# Substitutions in a minibinder against a DUF35 protein

The target is a DUF35 domain-containing protein from Sulfolobaceae.

Target sequence: MKLEEIYAKYDEIIRKDSSLPYVKCEDCNYTFFYARHFCPKCGSRNIEVLKSSGIGKVFSWTKIYRKGETWIYGIVELEEGFKVYCNFTEDVKIGDKVKVKVIRTDKYYSILASQI

Starting binder, the first baseline: DIYFEFEERGPEIFFEIIIQLAREQGPEIAQYALEHVDEFRQQGEFSEESIREFIRELQEIIDAN

A model of the two together, with the target as the first chain:
Amino acid sequence: MKLEEIYAKYDEIIRKDSSLPYVKCEDCNYTFFYARHFCPKCGSRNIEVLKSSGIGKVFSWTKIYRKGETWIYGIVELEEGFKVYCNFTEDVKIGDKVKVKVIRTDKYYSILASQI
Amino acid sequence: DIYFEFEERGPEIFFEIIIQLAREQGPEIAQYALEHVDEFRQQGEFSEESIREFIRELQEIIDAN
């Protein structure tokens, strides 16, 4: 599977379901989000694009103060075993359970996590 | 092709936020970012200078701890 094909499948999942896509290596079961056309752990090209449940835990967070705005950003660890950088819609603590959604903008995907 | 990227705030601020996160929470955050810098390079409109500076700052955080 070419990298271009992986991102096409990512876009399909996001447009259809507003869900977080990811890649799973079928040889070693490693999961990852920041895609390559091969598994970064074992080098296998036997990879599959899947839809995450979106369920995870806050791994880290920080607050950004910019132009009179405050926003919350950090890392979620998904139940499937991979991490993503994302926005939080509300104040969070490390270890809080969250649901992740992805919204497509004109140029970029926006990854959002909310407490559940 | 559409890429995962830091949303409307732009790619230049993405590196600033990751550095802030790593400085607050330690070298594990910096190490994670370094492991994925090539993927970030592929997805964003980052200059090579900004990527080199990002790598340098991440390494500084790791070396200080």
């Amino acid at each position: 599977m070419k990298l271009e094909e992986i991102y096409a499948k990512y876009d399909e999942i996001i447009r259809k379901d507003s869900s977080l896509p990811y890649v799973k290596c079928e040889d070693c079961n490693y999961t990852f989000f920041y895609a390559r056309h091969f598994c970064p752990k074992c080098g296998s090209r036997n990879i599959e694009v899947l839809k995450s449940s979106g369920i995870g835990k806050v791994f880290s967070w920080t607050k950004i103060y910019r132009k009179g705005e405050t926003w919350i950003y950090g890392i979620v660890e998904l139940e499937e075993g991979f991490k993503v950088y994302c926005n939080f819609t509300e104040d969070v603590k490390i270890g809080d359970k969250v649901k992740v959604k992805v919204i497509r903008t004109d140029k970029y995907y926006s990854i959002l996590a909310s407490q559940i | 092709d559409i890429y995962f990227e830091f949303e409307e705030r732009g790619p230049e601020i993405f590196f600033e936020i990751i550095i802030q996160l790593a400085r607050e929470q330690g070298p594990e955050i910096a190490q994670y970012a370094l492991e994925h810098v090539d993927e970030f390079r592929q997805q964003g409109e980052f200059s090579e200078e900004s990527i080199r500076e990002f790598i340098r700052e991440l390494q500084e955080i790791i070396d200080a701890n």

All structures and binding outcomes here are computed predictions, not experimental measurements.

## Candidate 1

Binder F40 rests against target Y34 and Y85, while binder F6 grazes target Y73 and Y108, and binder A33 grazes target Y85. Does F6V+A33I+F40M improve binding?

No, predicted binding regresses. Neither V6 nor M40 holds a contact, and I33 remains marginal. Losing the ring at position 40 may matter, though the substitutions are not tested separately.

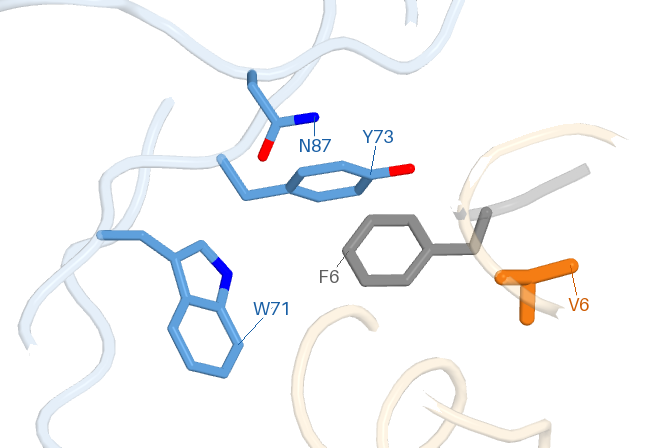
F6V near target W71, Y73 and N87, with the old side chain gray, the new one orange and target residues blue. Throughout, dashed lines are the polar contacts of just the one model drawn; a bond that most other predictions lack is treated as absent in the text.

## Candidate 2

Binder I2 touches target D11, R104 and Y109, binder E7 brushes target N87 and Y108, and binder E24 hydrogen-bonds to target T62. Claim: I2F+E7Q+E24F binds better than the baseline. Agree or disagree?

Disagree; predicted binding is far worse. The binder cannot be placed reliably, so its new contacts are unknown. Phenylalanine cannot supply the hydrogen bond to T62, which is one possible cost.

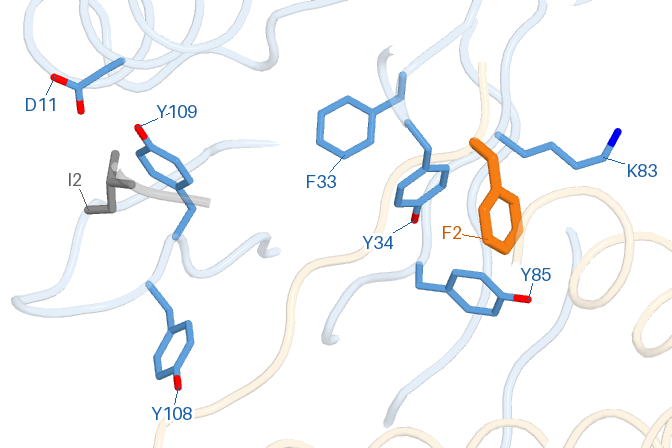
I2F, laid onto the baseline pose, with target residues including D11, F33 and Y109.

## Candidate 3

Can I order I2E alone, replacing the isoleucine against target D11, R104 and Y109, without losing binding?

No, binding is predicted to drop. E2 finds no lasting partner, and binder D38 loses its salt bridge to target R36. Glutamate probably sacrifices nonpolar contact and may be repelled by D11.

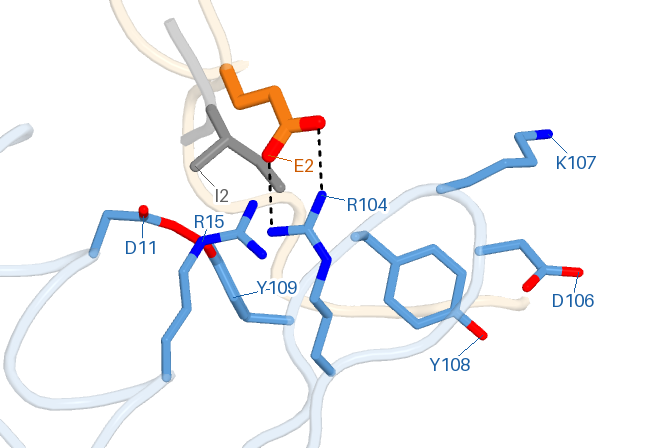
I2E with target residues including D11, R104 and Y109.

## Candidate 4

Binder I18, in the first helix, sits against target Y85. Does I18F represent an improvement?

No, it is a large predicted regression, with no dependable bound arrangement. A rigid ring may be too bulky for the space isoleucine fills.

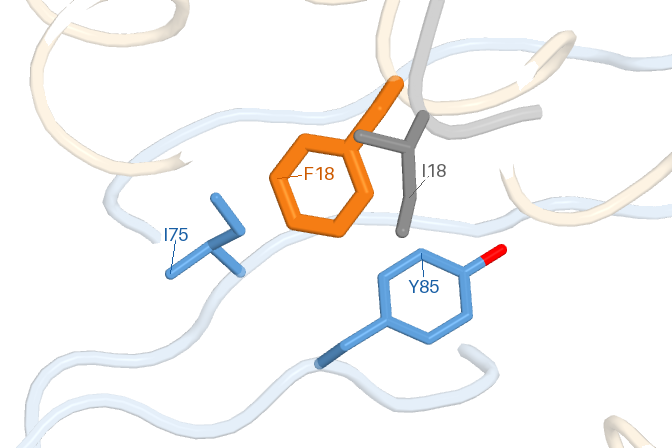
I18F beside target I75 and Y85.

## Candidate 5

Binder D1 has no stable contact, and Y3 skims target K107, Y108 and Y109. Binder I18 and F40 both meet target Y85, with F40 also reaching target Y34. Claim: D1E+Y3E+I18L+F40Y beats the baseline. Agree or disagree?

Disagree; it is predicted to bind worse. Neither glutamate engages the target, and L18 stays against Y85. Y40 adds a hydrogen bond to Y85 but leaves Y34, possibly a poor trade, although any of the substitutions could contribute.

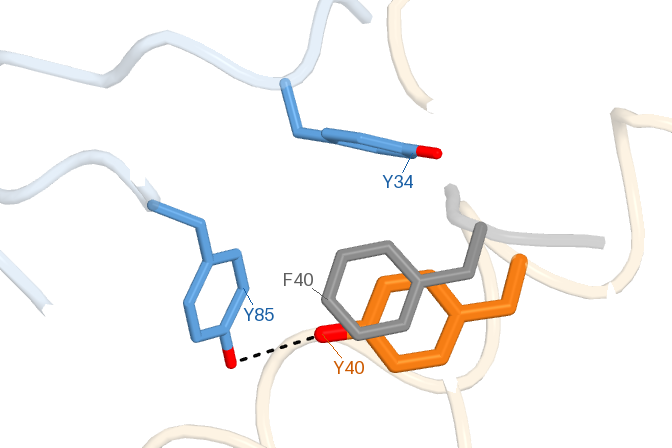
F40Y beside target Y34 and Y85.

## Candidate 6

Binder E28, in the second helix, lightly touches target F59. Can I order E28R without worrying about binding?

No, modelled binding falls. R28 holds no contact. In the binder's opening loop, Y3 settles against target Y109, but I2 leaves it and F4 loses target Y10 and I14. The local contacts do not explain these distant shifts.

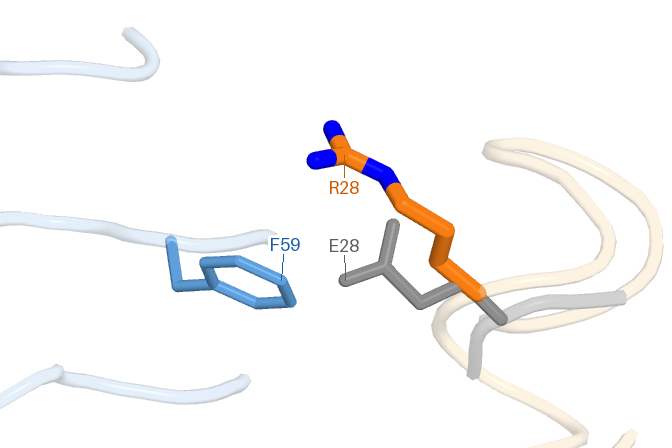
E28R near target F59.

## Candidate 7

Binder Y3 skims the target, while F4 nestles among target Y10, I14, F33 and Y109. Binder Y32 meets target Y34, K83 and Y85, and binder E39 touches Y34 and forms a salt bridge with target R36. Does Y3T+F4L+Y32T+E39R improve binding?

No, predicted binding falls sharply, and no trustworthy placement emerges. Removing aromatic surface and facing R36 with another positive charge are both plausible causes.

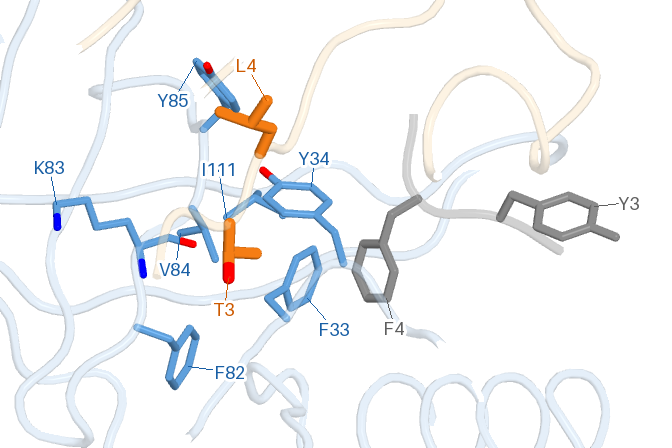
F4L and Y3T, laid onto the baseline pose, with target residues including F33, Y34 and Y85.

## Candidate 8

Binder E7 brushes target N87 and Y108, binder R9 leans on target W71, and binder I17 fits against target I64, W71 and Y73. Claim: E7K+R9V+I17L is a better binder. Agree or disagree?

Disagree; computed binding is worse. K7 stays peripheral and V9 retains W71, but L17 loses that ring, and binder Q43 loses its hydrogen bond to target Y7. Isoleucine's branching may suit position 17 better, though this is not isolated.

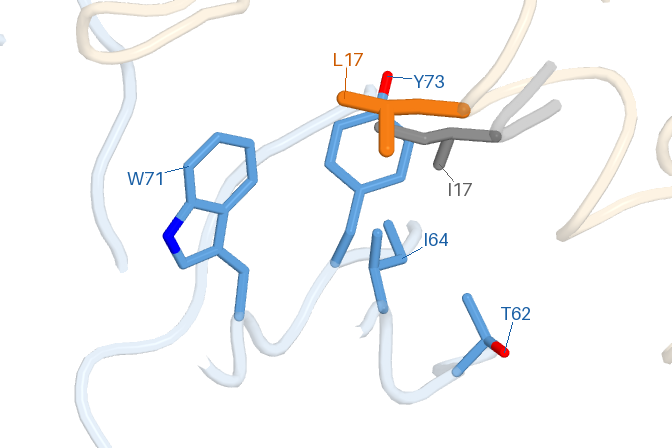
I17L among target T62, I64, W71 and Y73.

## Candidate 9

Binder E7 is peripheral, binder I13 touches target W71, and binder L21 lies across the target's strands at S60, W61, T62, G74 and I75. Can I order E7K+I13V+L21R without losing binding?

No, a large drop is expected. The binder's position becomes uncertain. Burying arginine's charge where leucine fits closely is the likeliest cause, though the other substitutions may contribute.

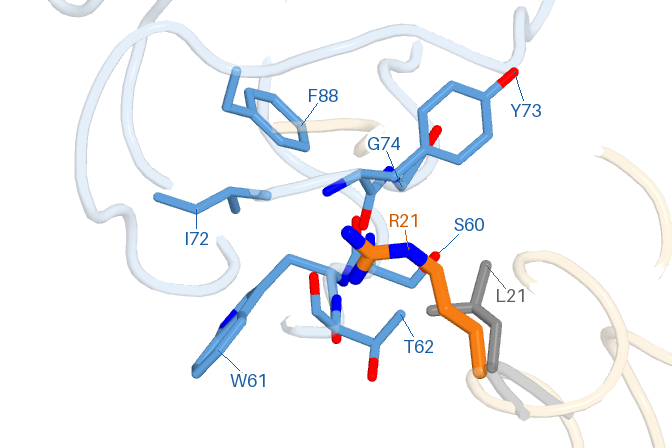
L21R, laid onto the baseline pose, with target residues including S60, W61 and T62.

## Candidate 10

Binder Y32 contacts target Y34, K83 and Y85 and hydrogen-bonds to the K83 backbone. Does Y32F represent an improvement?

Yes, a predicted improvement, and it becomes the baseline. F32 gives up the hydrogen bond and sits against target I75, K83 and Y85, while binder E5 gains a hydrogen bond to target Y73. Removing the hydroxyl may let the ring settle better on this largely nonpolar patch.

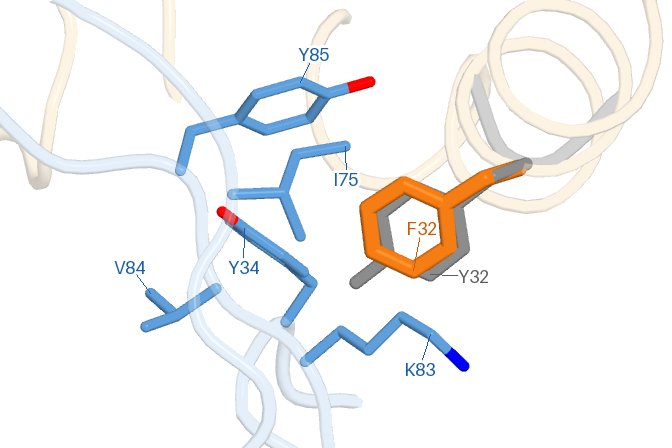
Y32F among target Y34, I75, K83, V84 and Y85.

## Candidate 11

Binder I18 still rests on target Y85. Claim: with F32 in place, I18F beats the baseline. Agree or disagree?

Disagree; predicted binding is again far worse. F18 reaches Y85, but binder E5, L21 and E28 lose target Y73, I75 and F59, respectively. The loss in both backgrounds suggests that the ring crowds the interface.

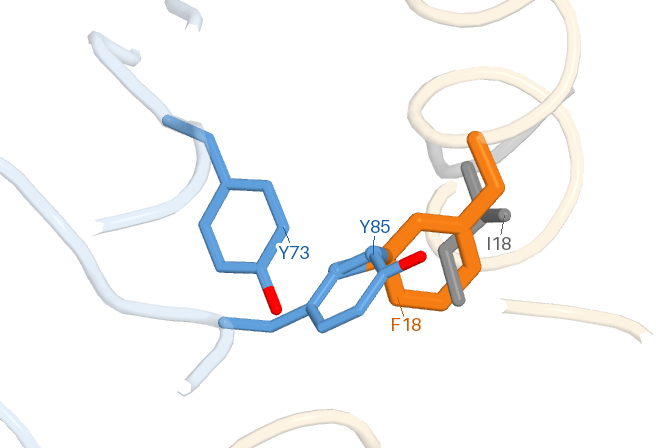
I18F beside target Y73 and Y85.

## Candidate 12

Binder I29, in the second helix, covers target F59 and I75. Can I order I29K and keep binding?

No, binding is expected to weaken. K29 touches target F59 and S60 but leaves I75. A flexible, charged side chain probably covers this hydrophobic spot less well.

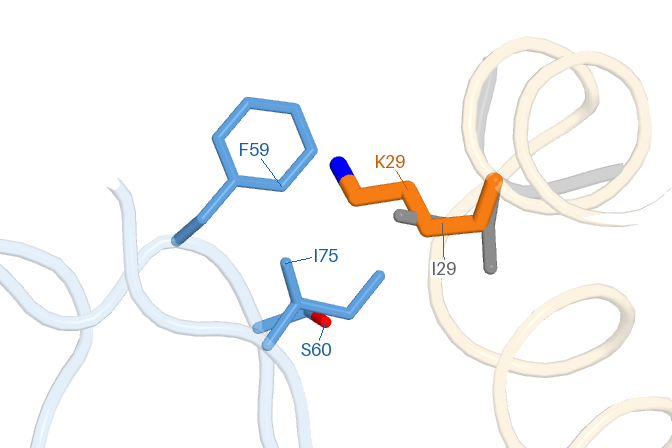
I29K near target F59, S60 and I75.

## Candidate 13

Binder I13 touches target R66 and W71, binder E16 forms a salt bridge with R66, and binder H36 rests on target Y34. Does I13V+E16Q+H36N improve binding?

Yes, predicted binding improves, and all three substitutions enter the baseline. V13 keeps its partners, while Q16 loses the bridge. N36 retains Y34 and hydrogen-bonds to target R36, as does the backbone of binder E35, although binder D38 loses its bridge to that arginine. The new hydrogen bonds may outweigh the losses, but no single substitution can take the credit.

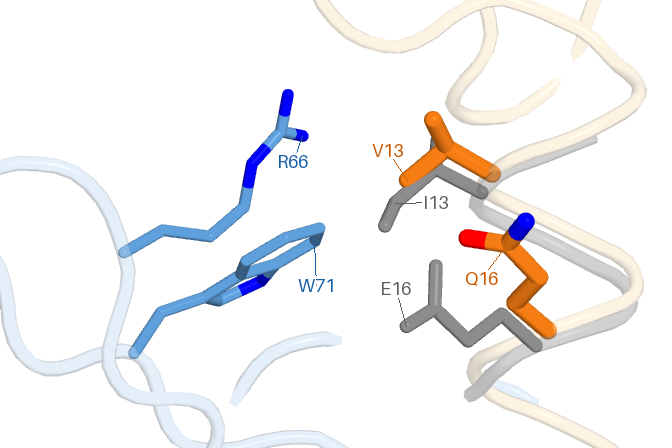
I13V and E16Q near target R66 and W71.

## Candidate 14

Binder Q31, in the second helix, has no persistent target contact. Claim: Q31E binds better than the baseline. Agree or disagree?

Disagree; predicted binding is about equal, so the baseline keeps Q31. E31 also stays clear of the target, which probably explains why the added charge matters little.

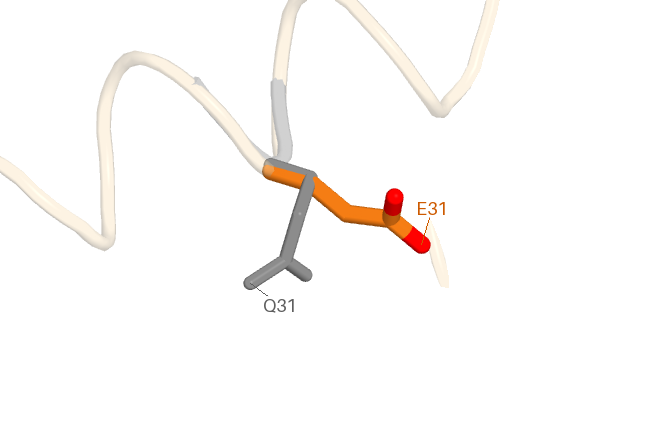
Q31E, with no target residue close enough to draw.

## Candidate 15

Binder V13 touches target R66 and W71, and binder L21 spans target S60, W61, T62, G74, I75 and Y85. Binder Q25 meets S60 and hydrogen-bonds to the W61 backbone, while binder E45 has no regular target partner. Can I order V13I+L21M+Q25V+E45I without losing binding?

Yes, binding is predicted to improve, and this becomes the baseline. I13 keeps only R66, M21 preserves leucine's partners, V25 touches S60 without the hydrogen bond, and I45 remains unengaged. Binder F14 gains contact with Y85. Flexible, uncharged methionine may fit the strands better, but its contribution is not isolated.

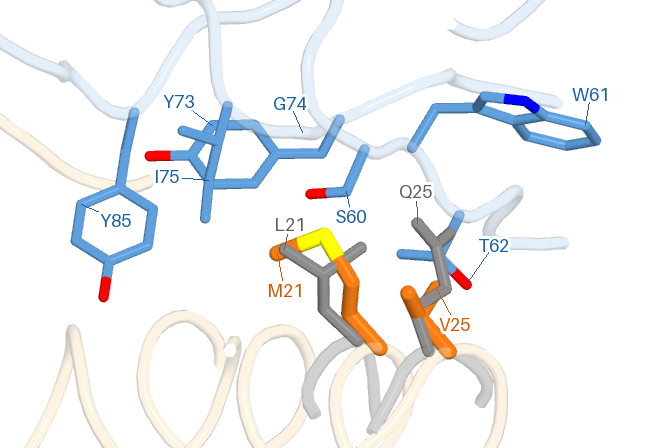
L21M and Q25V with target residues including S60, W61, T62 and I75.

## Candidate 16

Binder E12, in the first helix, makes no lasting target contact. Does E12D represent an improvement?

No; modelled binding is neither better nor worse, and E12 stays. D12 is likewise unengaged, so shortening the side chain while keeping its charge probably changes little.

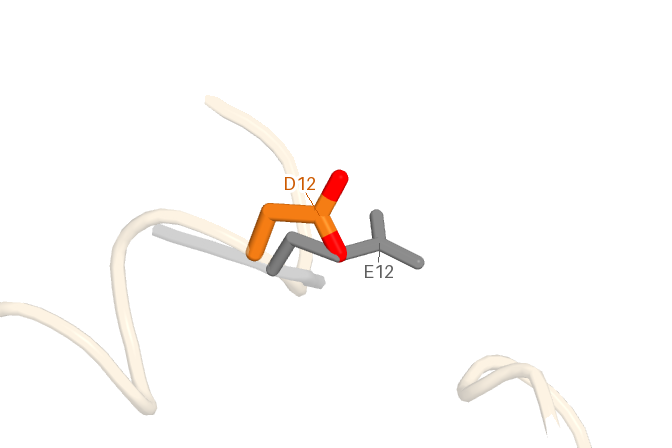
E12D, with no target residue near enough to show.

## Candidate 17

Binder Y3 shares a backbone hydrogen bond with target Y109. Binder F32 contacts target Y34, I75, K83 and Y85, and binder E39 touches Y34 and pairs with target R36. Claim: Y3N+F32R+E39R beats the baseline. Agree or disagree?

Disagree; it is predicted to bind far worse, with no reliable placement, and the baseline stands. R32 would bring charge onto a nonpolar patch, and R39 could repel R36. Both candidates carrying E39R fare very poorly, but neither tests it alone.

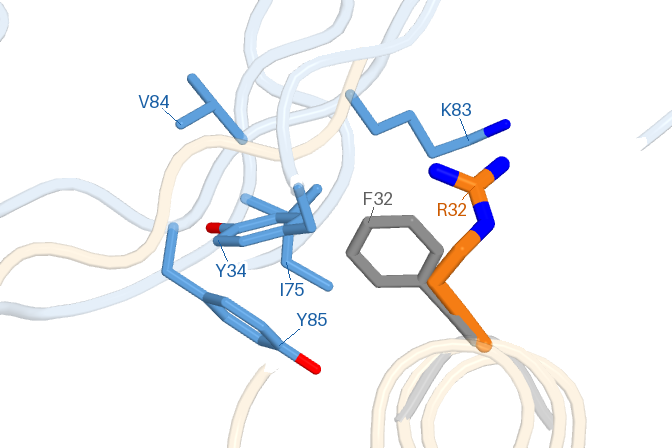
F32R, laid onto the baseline pose, with target Y34, I75, K83, V84 and Y85.

## The resulting design and the target's preferences

Candidate 15 is the best design, with far better predicted binding than the start. It carries E16Q+L21M+Q25V+Y32F+H36N+E45I, position 13 having returned to isoleucine.

Final sequence: DIYFEFEERGPEIFFQIIIQMAREVGPEIAQFALENVDEFRQQGIFSEESIREFIRELQEIIDAN

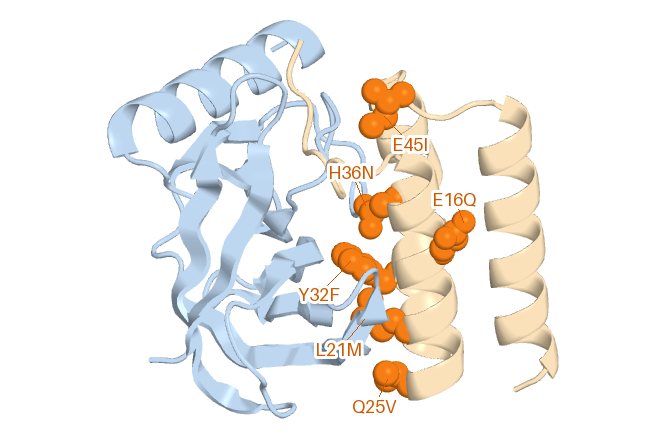
The final complex, with the target pale blue, the binder pale orange and side chains that differ from the start as orange spheres.

The predictions favor a fitted hydrophobic face over the target's strands, especially Y73, I75 and Y85. The binder supplies it through phenylalanines at 14, 32 and 40, isoleucines at 17, 18 and 29, and methionine at 21. Its opening loop adds nonpolar I2 and F4 against target Y10 and Y109.

Around that face, the favored design uses polar partners: binder N36 and E39 for target R36, binder Q20 and E24 for target T62, and binder Q43 for target Y7. Binder positions 12 and 31 tolerate conservative substitutions.

The predictions argue against phenylalanine at 18, glutamate at 2, arginine at 28 and lysine at 29. On evidence from combined substitutions only, they also discourage arginine at 21, 32 or 39 and replacing F4 or F40.